Biochemist: What is the target, and where does the binder sit?

Structural biologist: It is a YopX protein domain-containing protein from Bacteroidota, possibly just one domain of it. The binder, a nanobody, covers a site of strands, loops and helical segments. All structures and binding outcomes here come from computation rather than experiment.

Biochemist: The target sequence is: MSIDLTGKRVLRLTLSKKPFEVMVTGEKDFEHRKKGKWIESRLFDKKGNKRDYDLVLFFNGYGNDKPYFIVEYKGFEVYDKCVSLMSFYNGLTVDARIGDYIIQLGKILEIGNYDNRKHTSL

The starting nanobody is: EVQLLESGGGEVQPGGSLRLSCAASGFTISDYIMSWYRQAPGKQREWVSTITQAGVTVYAESVKGRFTISRDNAKNTLYLQMSSLRAEDTAVYYCAAKHYPERYPLARIGVNLFYWGQGTLVTVKP

A model of the two together, with the target as the first chain:
Amino acid sequence: MSIDLTGKRVLRLTLSKKPFEVMVTGEKDFEHRKKGKWIESRLFDKKGNKRDYDLVLFFNGYGNDKPYFIVEYKGFEVYDKCVSLMSFYNGLTVDARIGDYIIQLGKILEIGNYDNRKHTSL
Amino acid sequence: EVQLLESGGGEVQPGGSLRLSCAASGFTISDYIMSWYRQAPGKQREWVSTITQAGVTVYAESVKGRFTISRDNAKNTLYLQMSSLRAEDTAVYYCAAKHYPERYPLARIGVNLFYWGQGTLVTVKP
């Protein structure tokens, strides 16, 4: 990781393979999370105020040397629209429901441990 | 005004090579996520490759090892070098730039925020 995170407020999240794949291309520039205690503890403080962040660090899985990317944090909103189904190039679908969290993302600043060129055809 | 102008398409035999160019104006390409997409007749548009603002490249599995995305920031131009072309690569190829609004309201979820070029036809003869 080459970017210096010192003094930055970083939201750390884990993604499965399909969301990670479409987010590193920029096709999906938000993260959808259903209501739940864990995500709410990251989005709200003990008084119920929205937490603020500078960056989001996404990992694809757990453990050492896993793929990651770092992106600007643009806040979150609570989903309140009727249109719910979204589809992406790799077959991922997102079915957002009223009350779900939408974390909004900005520019991708770094992608690491993600080298799809390691499988170069010979 | 934002414009993307693709060029370099044409007819080629299987195993051949082509280099596509996308001249951009109205914005600086290194500030945007730049992508190539393609659409074969009667099929849905599919993603081919992306280069991020940081210069990280990613490829669809179907083109890995055969296609190379690159950019020339001084010329504000995106490239796709295609080699080992196959009949299934026949398509109209589109240059795309990911638009980043200052605010991202929920009303934009499900809306494609790409600027698109008009496309350039690549035909690989059977």

Numbering is sequential along each chain, not by an antibody scheme. Each variant is built on, and compared with, the best nanobody so far, the template. Will Q53W let it engage the target more strongly?

Structural biologist: No, less strongly, by prediction. Q53 in CDR2 only grazes target K107 and I108. The tryptophan variant cannot be placed with confidence, so contacts offer no explanation.

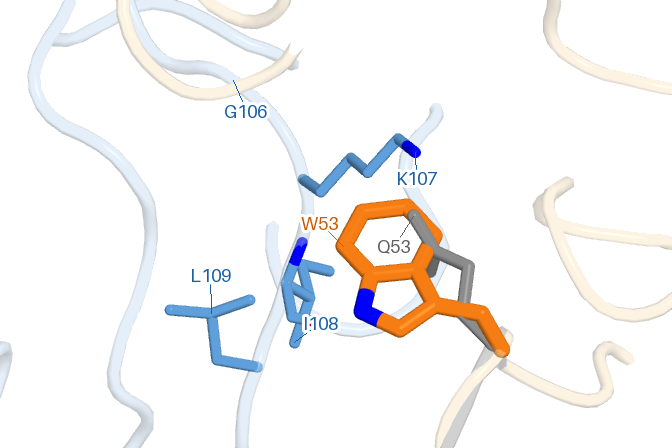
Q53W laid onto the template's pose, with the old side chain gray, the new one orange and target G106, K107, I108 and L109 blue. Here and below, any dashes link polar atoms that lie close in one sampled model; a bond that most other predictions lack is treated as absent in the text.

Biochemist: Where does Y104H stand relative to the template?

Structural biologist: Level in predicted binding. Y104 in CDR3 hydrogen-bonds to target D29 and touches target Q104, while histidine finds no lasting partner. The pose shifts, and new hydrogen bonds from binder K98 and R108 may compensate. Tyrosine stays.

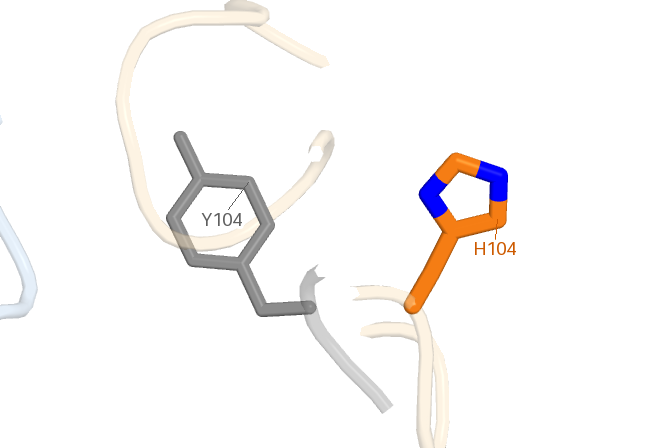
Y104H, with the old binder laid onto the new pose.

Biochemist: True or false: I33L changes binding very little.

Structural biologist: False; predicted binding improves. This CDR1 side chain trades target I108 for T25 and G26, and binder T50 gains a hydrogen bond to the target's T25 backbone. Leucine's different branching probably fits that stretch better. I33L joins the template.

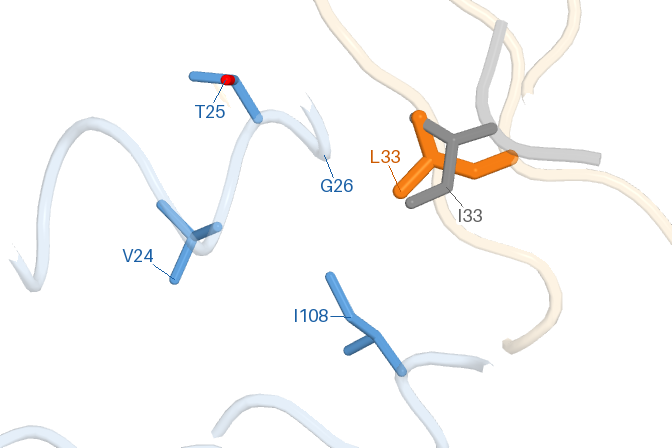
I33L with target V24, T25, G26 and I108.

Biochemist: Will K98R strengthen binding?

Structural biologist: No, it is predicted to weaken it. K98 in CDR3 forms a salt bridge with target D29 and a hydrogen bond to the target's G26 backbone. Arginine keeps both and also reaches target E27, so the contacts don't explain the decline.

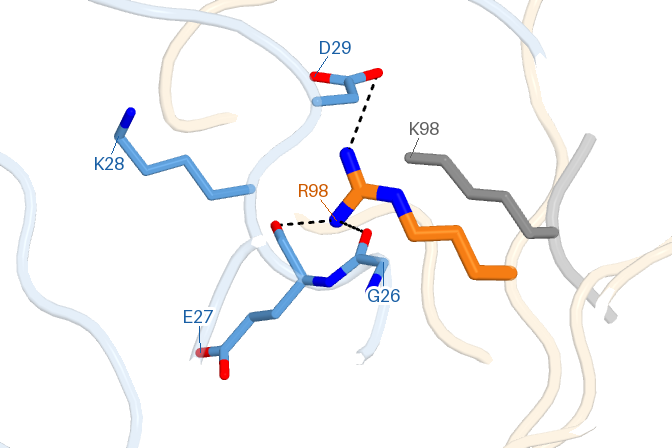
K98R with target G26, E27, K28 and D29.

Biochemist: Where does Y104R rank?

Structural biologist: Ahead, in the predictions. In this template, tyrosine lies against target K74, Q104 and L105. Arginine exchanges that packing for a salt bridge with target D29, keeping its backbone hydrogen bond to target Q104. Binder E102 also gains a salt bridge with target K74, so charge pairing plausibly drives the gain. Y104R is carried forward.

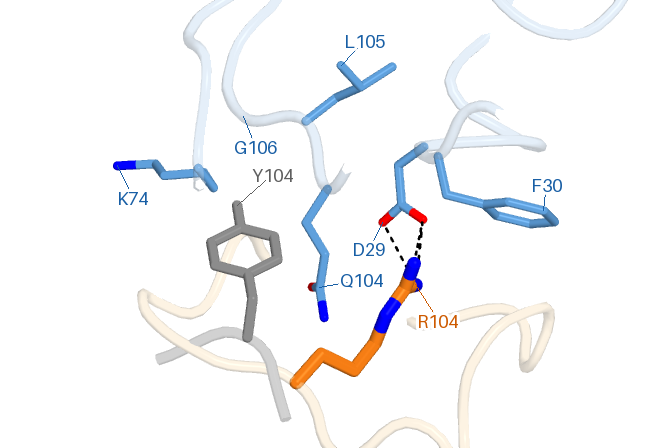
Y104R with target D29, K74, Q104 and L105.

Biochemist: True or false: L106S makes little difference.

Structural biologist: False; computed binding deteriorates. L106 in CDR3 nestles among target E77, Y79, K81 and I102. Small, polar serine merely brushes two of them, presumably leaving this partly hydrophobic patch uncovered. Binder E102 also loses its salt bridge.

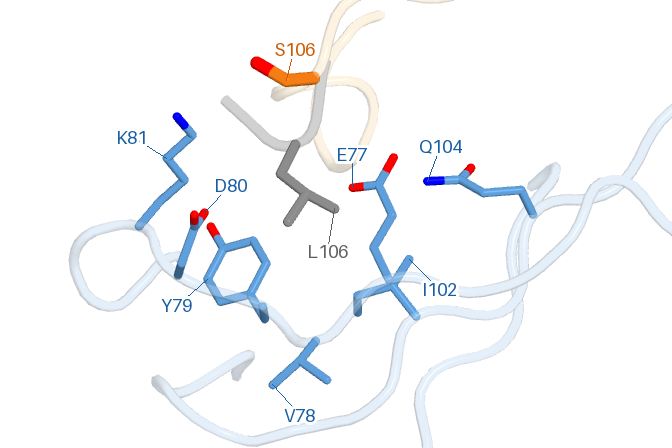
L106S with target E77, Y79, K81 and I102.

Biochemist: Will R104T give a stronger hold?

Structural biologist: No, a weaker one is predicted. The backbone hydrogen bond to target Q104 survives, but short, neutral threonine loses the salt bridge with target D29. That supports a role for arginine's reach and charge.

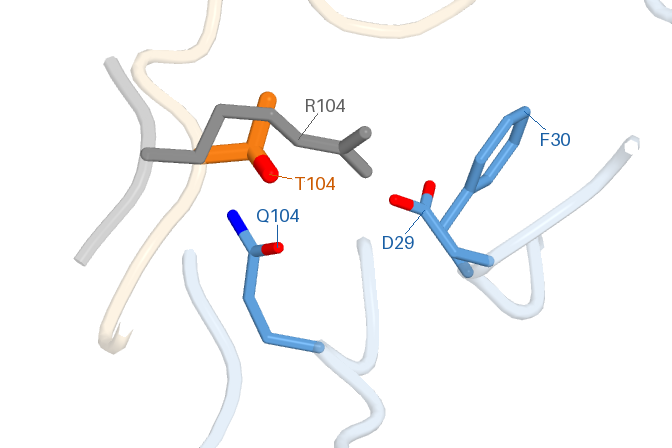
R104T with target D29, F30 and Q104.

Biochemist: How does T50R compare with the template?

Structural biologist: Far behind in predicted binding. T50 in CDR2 sits against target T25 and hydrogen-bonds to its backbone, whereas arginine only skims target T25 and E27. Binder L33, Y37 and Q53 lose contacts too, although binder N112 gains a hydrogen bond. The long side chain seems to disturb a close fit.

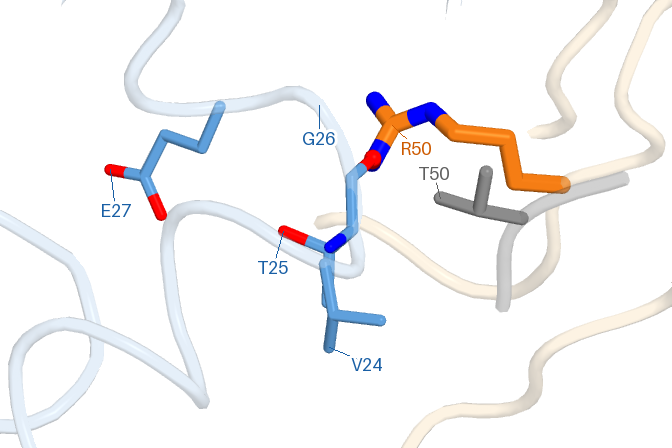
T50R with target V24, T25, G26 and E27.

Biochemist: True or false: E102W hardly affects binding.

Structural biologist: False; modelled binding worsens. E102 in CDR3 pairs with target K74, which tryptophan scarcely contacts. The large ring apparently offers nothing to replace the salt bridge.

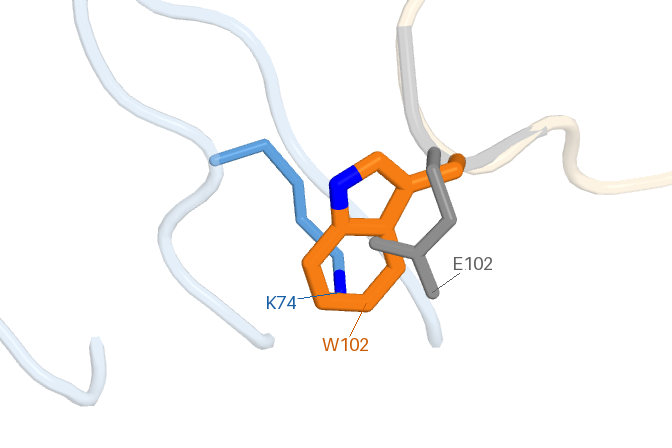
E102W with target K74.

Biochemist: Will V56Y let the binder engage more strongly?

Structural biologist: Yes, much more strongly, by prediction. V56 in CDR2 rests on target I111, while tyrosine spans both E110 and I111. Binder V58 also picks up target V24. The broad ring probably covers surface that valine cannot reach. V56Y enters the template.

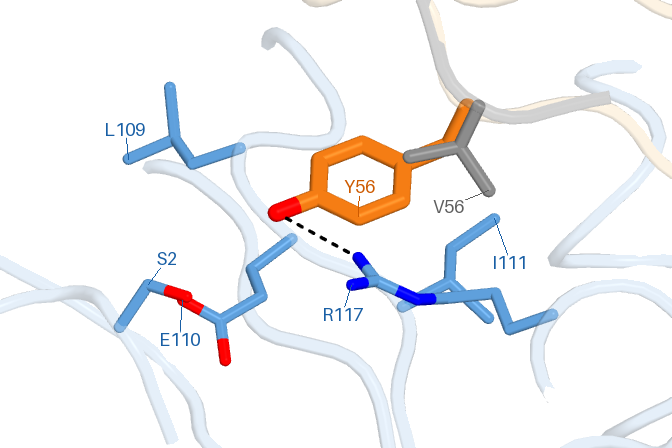
V56Y with target L109, E110, I111 and R117.

Biochemist: Where does T50R stand on this new template?

Structural biologist: Again far behind in the predictions. This time arginine keeps threonine's hydrogen bond to the target's T25 backbone and adds contacts. But binder Y37 loses its hydrogen bond to target E27, and binder V58 leaves target V24 and Y114. The cost to neighbours appears to outweigh the local gains.

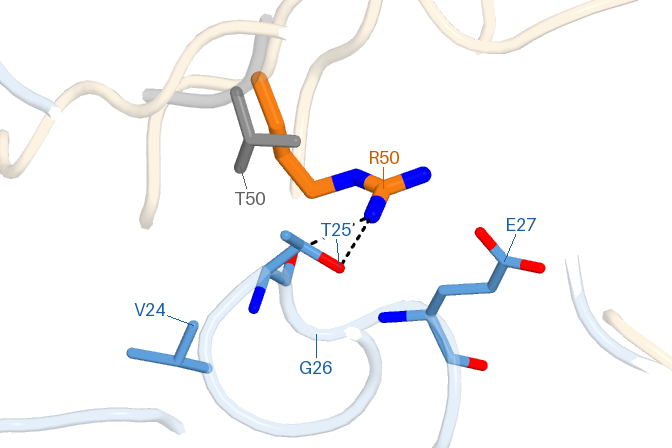
T50R with target V24, T25, G26 and E27.

Biochemist: True or false: Y56F changes binding very little.

Structural biologist: True, as modelled. Phenylalanine still covers target E110 and I111, and also touches K118. This suggests the ring matters more than the hydroxyl. The template keeps tyrosine.

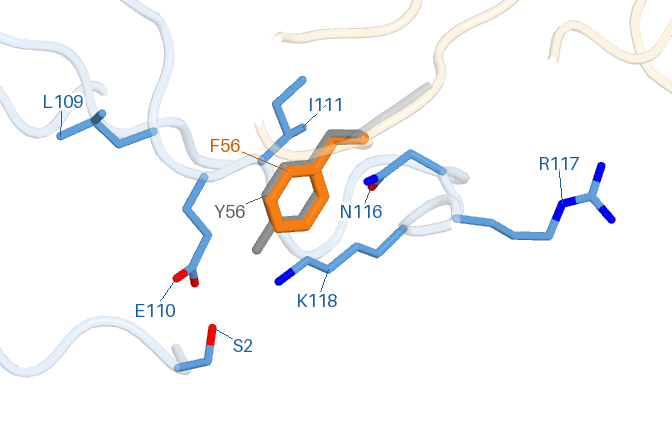
Y56F with target E110, I111 and K118.

Biochemist: Will Y100I tighten binding?

Structural biologist: No, weaker binding is expected. Y100 in CDR3 lies across target D29, G106 and K107, and isoleucine retains only G106. Binder Y37, K98 and R103 also lose contacts, which gains elsewhere apparently fail to offset.

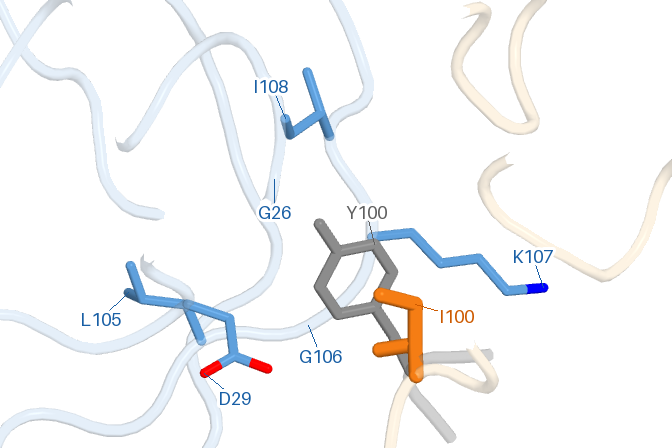
Y100I with target D29, G106 and K107.

Biochemist: Where does R103K fall?

Structural biologist: Level with the template, by prediction. Both side chains at this CDR3 position form a salt bridge with target E77 and a hydrogen bond to the target's K74 backbone. Either long, positive residue seems to serve, and arginine stays.

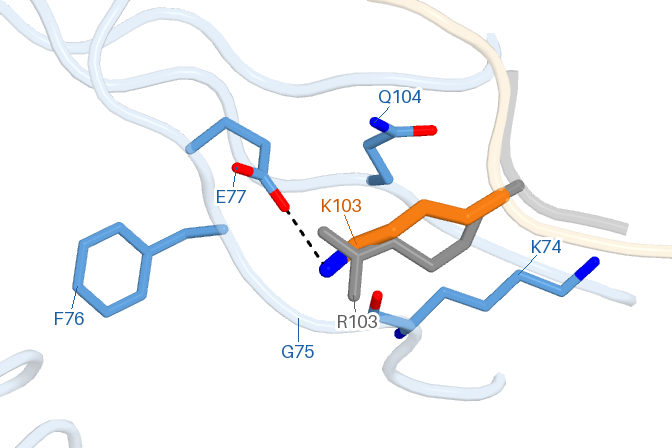
R103K with target K74, G75, E77 and Q104.

Biochemist: True or false: Y100L leaves binding much the same.

Structural biologist: False; predicted binding declines. Leucine keeps target D29 and G106 but swaps K107 for I108. With both aliphatic substitutions behind, this surface may prefer tyrosine's flat ring.

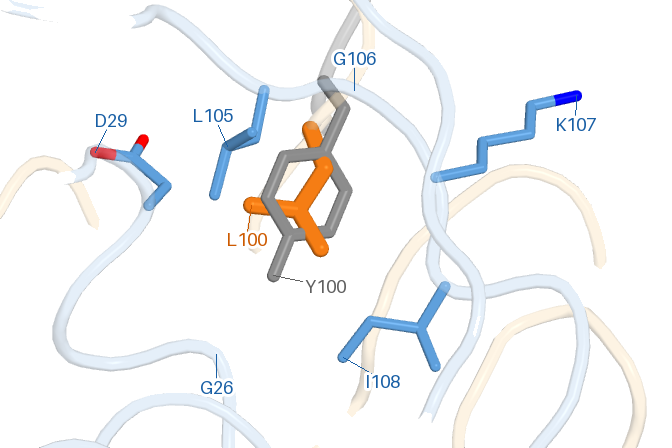
Y100L with target D29, G106, K107 and I108.

Biochemist: Will V58Y make the binder hold more strongly?

Structural biologist: No, less strongly in the model. V58 in CDR2 touches target V24 and Y114. Tyrosine adds target I111 and a hydrogen bond to the V24 backbone, but binder T50 loses target T25 and binder L33 loses target G26. Its bulk may push those neighbours away.

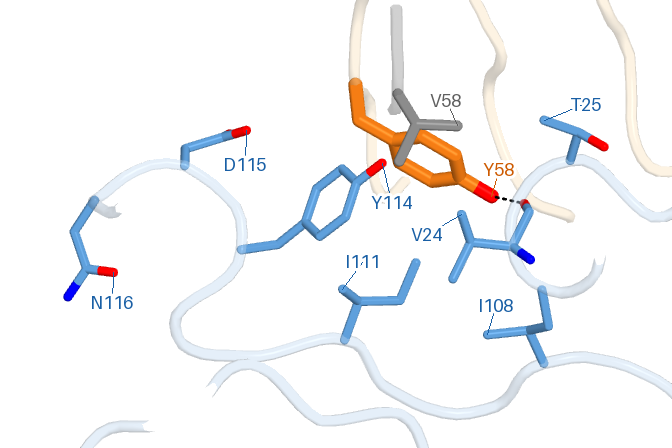
V58Y with target V24, T25, I111 and Y114.

Biochemist: How does A54T stand against the template?

Structural biologist: Level in computed binding. A54 in CDR2 lightly brushes target I108 and L109. Threonine adds hydrogen bonds with target L109 and K118, and the contacts don't show why these bring no gain. Alanine stays.

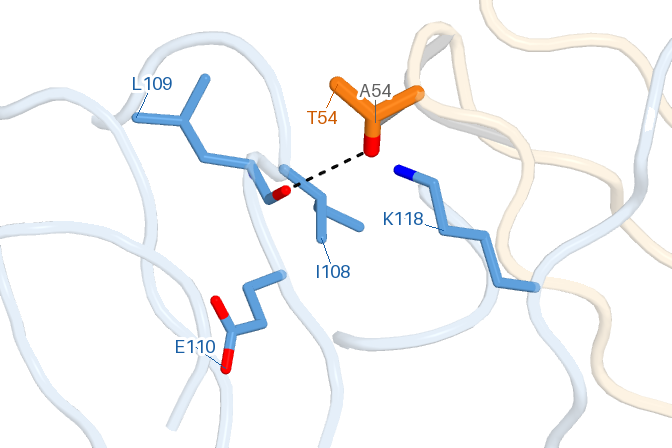
A54T with target I108, L109, E110 and K118.

Biochemist: Which design is best overall?

Structural biologist: I33L+V56Y+Y104R, with a confidently modelled interface and predicted binding far better than the start's. Its sequence is: EVQLLESGGGEVQPGGSLRLSCAASGFTISDYLMSWYRQAPGKQREWVSTITQAGYTVYAESVKGRFTISRDNAKNTLYLQMSSLRAEDTAVYYCAAKHYPERRPLARIGVNLFYWGQGTLVTVKP

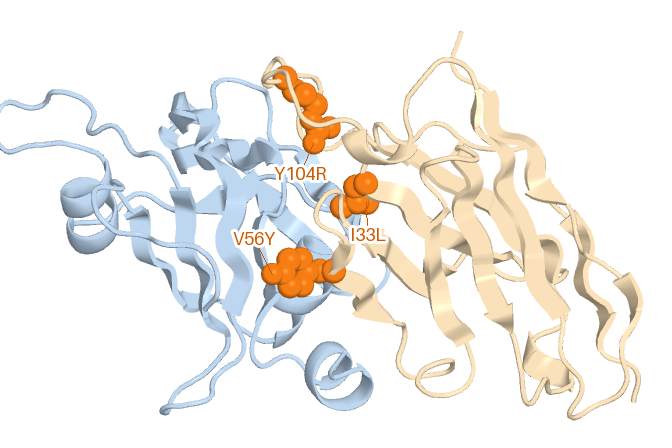
The final complex, with the target pale blue, the binder pale orange and the I33L+V56Y+Y104R side chains as orange spheres.

Biochemist: So what does this target want from a binder?

Structural biologist: The predictions favor matched charges in CDR3: binder K98 and R104 against target D29, arginine or lysine at binder 103 against target E77, and glutamate over tryptophan at binder 102, near target K74. They also favor an aromatic ring at binder 56 over target E110 and I111, tyrosine at binder 100, and leucine at binder 106, which shares target Y79 and I102 with binder I109.

Around target V24 to E27, they favor modest side chains: leucine at binder 33, threonine at 50 and valine at 58, beside the untested framework contacts Y37 and W47. They argue against bulk at binder 50 or 58, arginine at 98, aliphatic replacements at 100, threonine at 104 and serine at 106. A larger side chain can add contacts and still lower predicted binding, particularly when its neighbours lose theirs.